Our target is a Toprim domain-containing protein from Candidatus Bathyarchaeota archaeon.

Here is its sequence: MSLQERLESLMHLLELLAEESDKGLPIIVEGRRDEEALRKLGIRGSVVLSKNFGRSLVDVVDYVQRLGDEAIILVDFDRRGQEWAMNLARNLESAGVTANLQFWREFMHVAGRWVKDVEGIPSFIETLKRKVNRF

And here is the starting nanobody, numbered sequentially: QVQLQESGGGLVQAGGSLRLSCAASGSTSSIFKMGWYRQAPGKEREFVAAILGRVLPDYADSVKGRFTISRDNAKNTVYLQMNSLKPEDTAVYYCAVKLYGESDYVYWGQGTQVTVSS

Predicted starting complex, target first:
Amino acid sequence: MSLQERLESLMHLLELLAEESDKGLPIIVEGRRDEEALRKLGIRGSVVLSKNFGRSLVDVVDYVQRLGDEAIILVDFDRRGQEWAMNLARNLESAGVTANLQFWREFMHVAGRWVKDVEGIPSFIETLKRKVNRF
Amino acid sequence: QVQLQESGGGLVQAGGSLRLSCAASGSTSSIFKMGWYRQAPGKEREFVAAILGRVLPDYADSVKGRFTISRDNAKNTVYLQMNSLKPEDTAVYYCAVKLYGESDYVYWGQGTQVTVSS
Repeated sequence: MSLQERLESLMHLLELLAEESDKGLPIIVEGRRDEEALRKLGIRGSVVLSKNFGRSLVDVVDYVQRLGDEAIILVDFDRRGQEWAMNLARNLESAGVTANLQFWREFMHVAGRWVKDVEGIPSFIETLKRKVNRF
Repeated sequence: QVQLQESGGGLVQAGGSLRLSCAASGSTSSIFKMGWYRQAPGKEREFVAAILGRVLPDYADSVKGRFTISRDNAKNTVYLQMNSLKPEDTAVYYCAVKLYGESDYVYWGQGTQVTVSS
């Protein structure tokens, strides 16, 4: 995958994510800096912090369950984040909430080699922009 | 097929402002980039500004801080707010659009003249 193809794929994933968020699907990220990154990237729907102070896994699942029957998981891309994603997904499914891991897999495929988390995506886009043709 | 309609060009004194608009119509379901190039007489067309996706701007160094690009996603319209205009900004300004999945193809507008007098 060329740098141009990587930038285009990353931007397309962000467009698709924004469309789902506009439809009302909540996005579960780890911390506030991840949410801030999503806002810089144009995501305007509900974001749930999974590693907020004082919030247990049960609290996160209960809160998400009240929002609807599907949630997008977009946690860290490293090994620890993968373990957390699987644990969160199992608990959401047990509570009747469809755990959508597709965006997480796609972002990890496109960007996971360069960034550890959603917080790093805006900087990575800036790096790609400087290395590719502008139009 | 995408069609582009620019507007907002004109004659303005140095230090003044203009706002360009470009409305995209047709098969606009997946816009990757919208932006502006310009061409002065006897010069090559040069990049001015673009917005990637919904919100991410990019600017040529010569306009950074003076020009602001924005997009109205509902109208598929991109705007270029041009402040502190200089005679060197005099050019025909062209709207450009690239769609996702249409690798390397760029849709161009007809152009709108901007003239900055001293």

Every structure and every verdict on binding comes from prediction, not measurement.

We begin with K98R and V106I in the binder's CDR3. K98 only grazes the target's Q4 and E8, while V106 rests against its terminal F135. Compared with the starting design, our baseline, the variant is predicted to be worse. R98 gains a salt bridge to E8 and contacts with F135, and I106 still meets F135, so the contacts don't explain the decline. We keep neither.

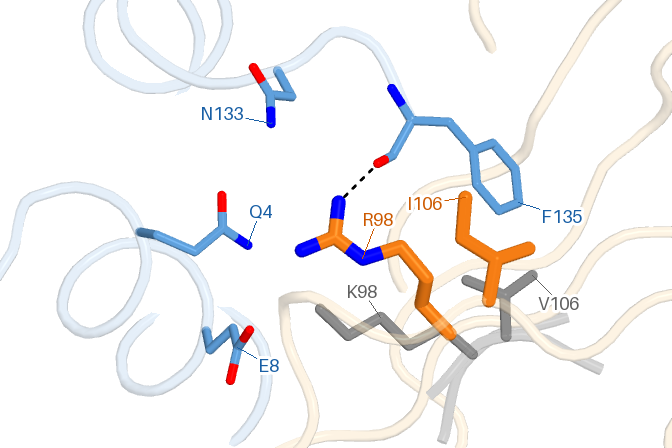
K98R and V106I near target E8 and F135, with old side chains gray, new ones orange and target residues blue. Each close-up shows one of several predicted models, with close polar atoms joined by dashes; the text goes by what most predictions agree on, which may be fewer bonds.

Next is L56V in CDR2, where leucine lies against the target's M11, L41 and I125. The computed verdict is beneficial. Valine keeps M11 and I125 but gives up L41, and the binder's L52 loses M11. Perhaps a smaller side chain settles more easily into this hydrophobic patch. L56V joins the baseline.

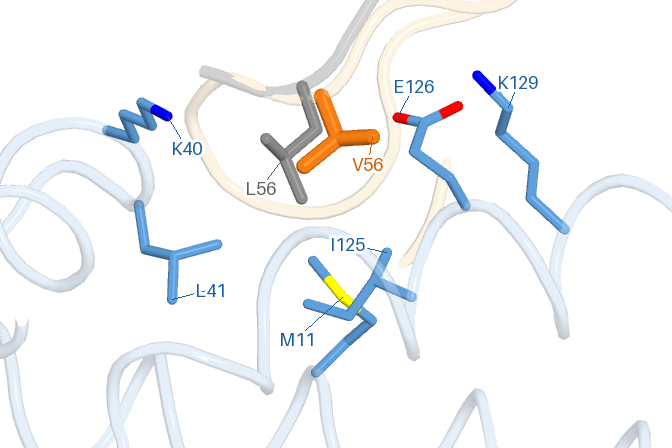
L56V beside target M11, L41 and I125.

Now take K33R with Y100R. In CDR1, K33 hydrogen-bonds to the target's R134 backbone and touches F135; in CDR3, Y100 covers the target's E8, M11 and H12. The target is predicted to find this variant a looser partner. R33 keeps the backbone bond but leaves F135. R100 leaves E8 and M11 and pairs with target E15, which loses its salt bridge to binder R54. Lost packing at either site may be responsible.

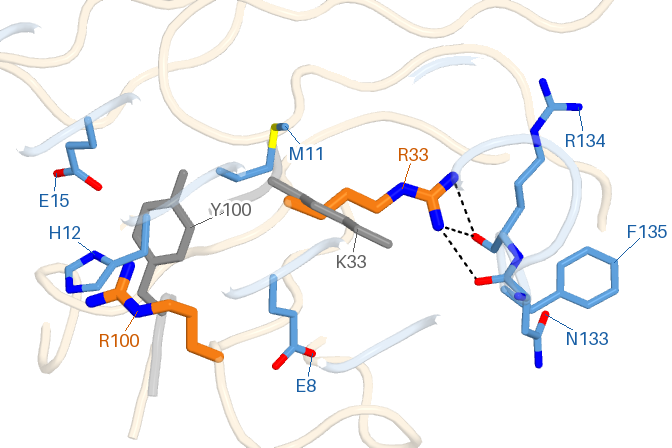
K33R and Y100R with target H12, E15, R134 and F135.

K33N changes that lysine alone, at its contact with target R134 and F135. Introducing it sharply lowers predicted affinity, and no reliable complex emerges. Asparagine is probably too short to reach the target's tail, and it also lacks the charge.

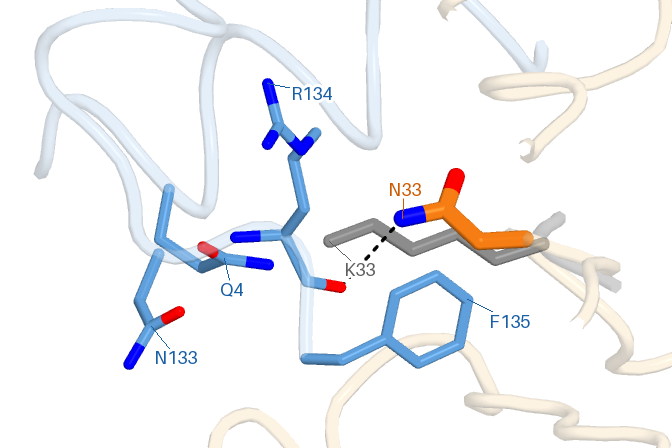
K33N near target N133, R134 and F135.

In CDR2, L52V replaces a leucine that touches the target's L7 and K129. The swap is expected to leave a much weaker binder. The model cannot place it with confidence, which suggests that leucine's reach and shape matter here.

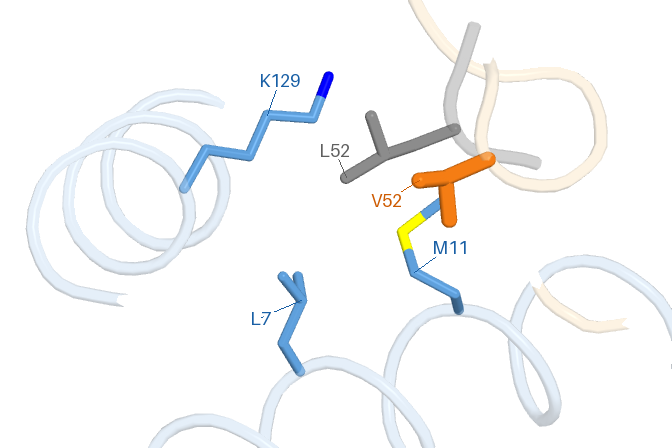
L52V with target L7, M11 and K129.

Staying in CDR2, we pair G53S with Y59I. G53 just brushes target M11, and Y59 makes a backbone hydrogen bond to target R134. Our calculations indicate that the pair strongly disfavors complex formation, leaving no trustworthy structure. Position 53 may have little room for a side chain, but we can't separate the two mutations.

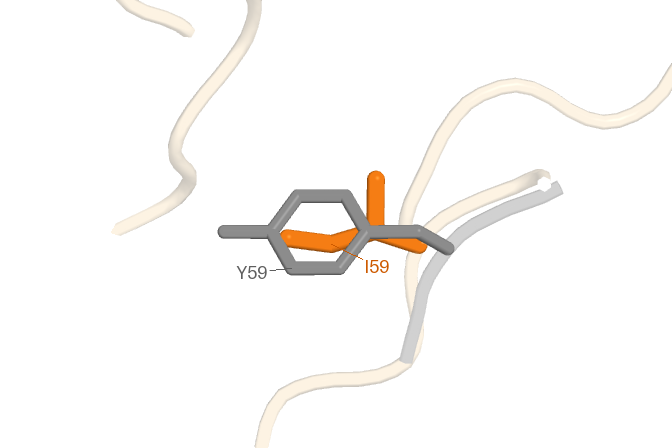
Y59I, with no target residue close enough to be drawn.

What about F32L in CDR1? The phenylalanine sits against L7, E8 and M11 on a target helix. Against the baseline, the prediction is far worse. Leucine retains E8 and M11 but loses L7, and the binder's G101 loses its backbone hydrogen bond to E8. The ring likely fills this surface better.

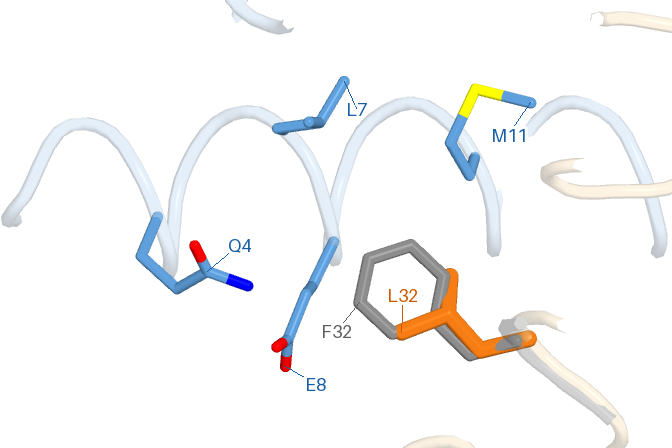
F32L against target L7, E8 and M11.

With K98W we return to CDR3, where the baseline's lysine now leans on target F135. The computed verdict is strongly detrimental. There is no dependable binding arrangement to inspect, but bulky tryptophan may crowd the end of the target chain.

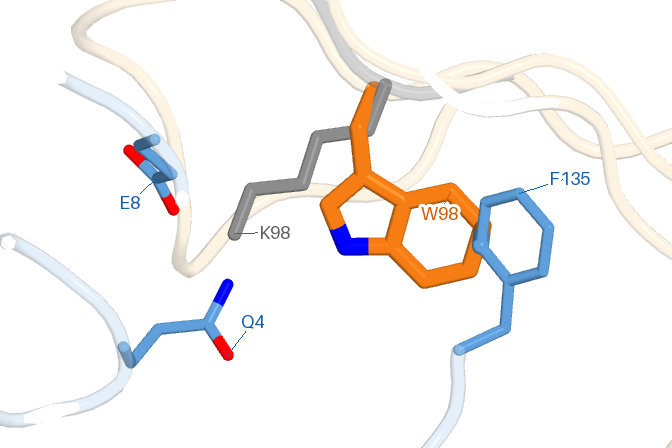
K98W near target Q4, E8 and F135.

D58S alters a CDR2 aspartate that lies against target K129 and R134 and forms a salt bridge with the latter. We predict the target will find this a far looser partner. Serine offers only a hydrogen bond to K129, so the lost charge pairing with R134 is the likely cost.

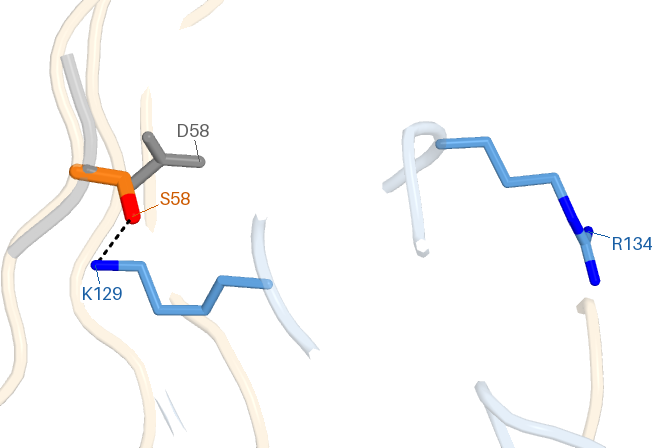
D58S with target K129 and R134.

L52E puts a charge in place of the binder leucine that meets target L7 and K129. Introducing it greatly lowers modelled affinity, and no convincing complex forms. Glutamate could in principle pair with K129, but burying a carboxylate beside L7 probably costs more.

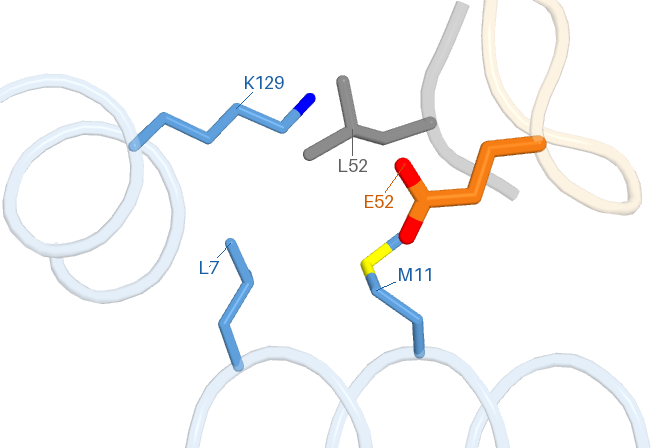
L52E with target L7, M11 and K129.

Now we combine D58E and K98R, changing the binder's salt bridge to target R134 and one of its contacts with F135. These swaps are expected to leave a weaker binder. E58 touches only K129, while R98 hydrogen-bonds to the F135 backbone but brings positive charge close to R134. That target arginine pairs with binder D104 and loses binder F47 and Y59, a rearrangement that may explain the decline.

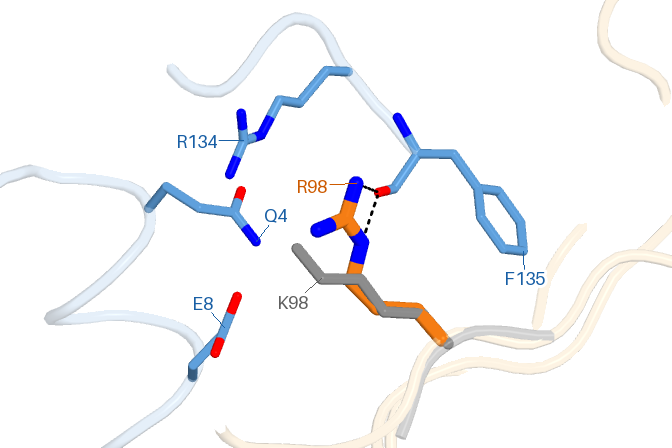
K98R near target R134 and F135.

Then come G35F in CDR1 and Y100F in CDR3. G35 scarcely reaches target F135; Y100 covers target E8, M11 and H12 and hydrogen-bonds to the M11 backbone. The calculations say this variant strongly disfavors complex formation, and they yield no credible structure. A new ring could obstruct F135, or the missing hydroxyl could matter, or both.

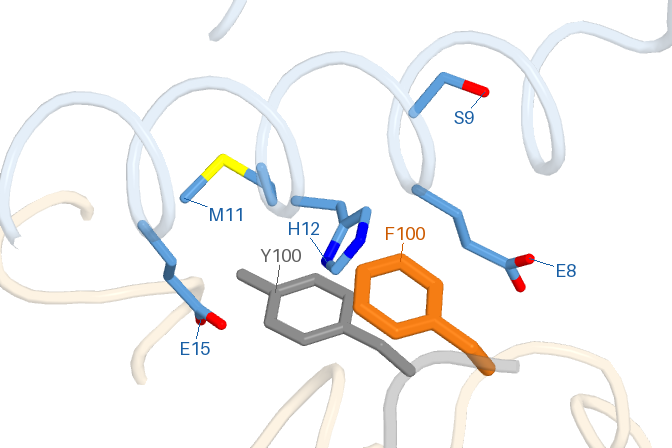
Y100F beside target E8, M11 and H12.

Consider F32Y with R54L. F32 touches target L7, E8 and M11, while R54, in CDR2, touches target A18 and forms salt bridges with E15 and D22. Relative to the baseline, still the L56V design, the prediction is far worse. Y32 loses L7, and L54 merely rests against E15. Binder Y100 gains a hydrogen bond to E15, apparently too little to offset the lost packing and salt bridges.

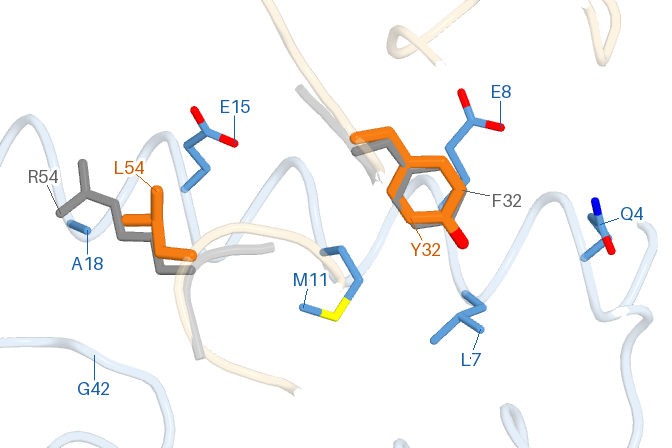
F32Y and R54L with target L7, M11, E15 and A18.

S103G and Y105K change two CDR3 residues that have no consistent contact with the target. The computed verdict is beneficial. Neither new residue makes a lasting contact either, so the interface doesn't explain it; altered loop flexibility or charge is only a guess. Both mutations join the baseline.

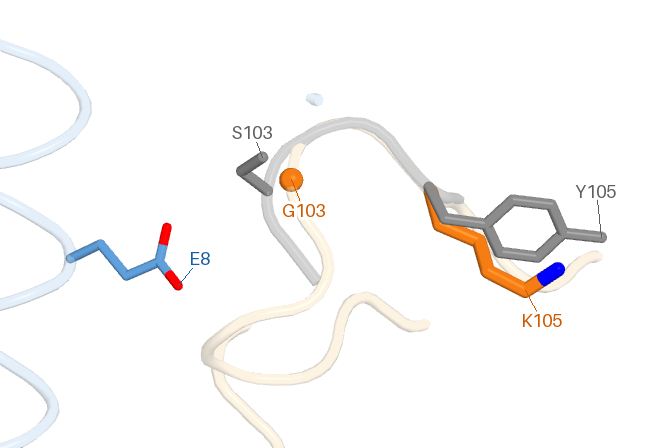
S103G and Y105K, with target E8.

In CDR2 again, we try L52I with G53T. L52 now touches only target L7, and G53 skims M11. The target is expected to find this a much looser partner. I52 shifts to M11 and K129, T53 meets M11 and E15, and binder R54 loses both salt bridges. The two beta-branched residues may displace the loop, and the baseline stays.

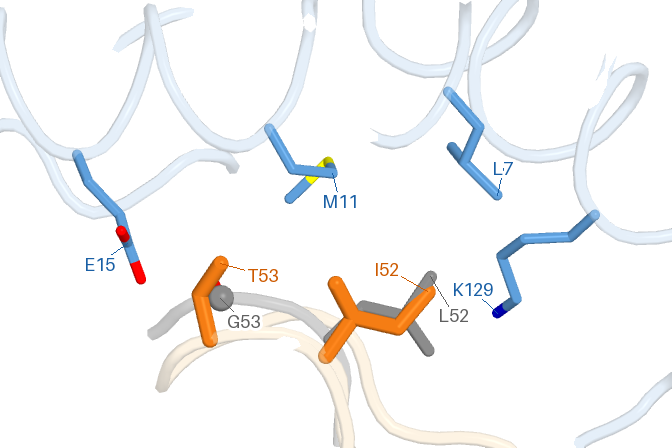
L52I and G53T with target L7, M11, E15 and K129.

The best design therefore carries L56V, S103G and Y105K. It has a confidently modelled interface and is predicted to bind far better than the start.

Here is its sequence: QVQLQESGGGLVQAGGSLRLSCAASGSTSSIFKMGWYRQAPGKEREFVAAILGRVVPDYADSVKGRFTISRDNAKNTVYLQMNSLKPEDTAVYYCAVKLYGEGDKVYWGQGTQVTVSS

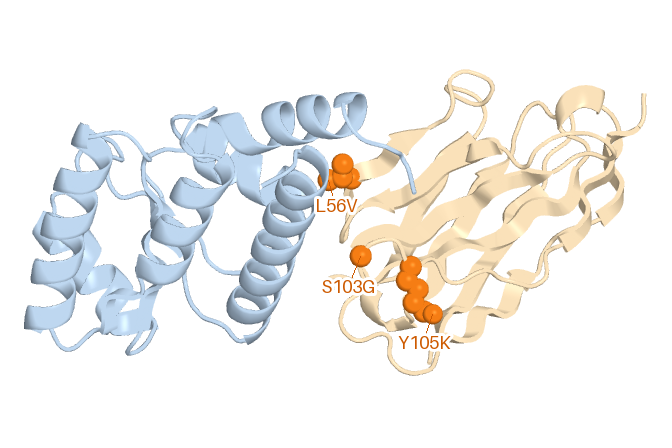
The final complex, target pale blue and binder pale orange, with side chains that differ from the start as orange spheres.

So what does this target want? Along its helix from L7 to D22, the predictions favor a binder with aromatic F32 and Y100, leucine at 52, glycine at 53, and a positive R54 facing the acidic E15 and D22. Of these, only positions 32 and 52 are tested alone. Against target I125, they prefer valine to leucine at binder position 56.

At the target's tail, they favor the binder's long, positive K33 reaching the backbone and its D58 pairing with R134, while binder Y37, F47, A50, A96 and V106 surround F135. Away from direct contact, they favor the binder's G103 and K105 as a pair.

They disfavor shortening binder position 33, shrinking or charging 52, removing the acid at 58, and putting tryptophan at 98. They also suggest caution about any new contact that comes at the expense of the salt bridges made by the binder's R54 and D58.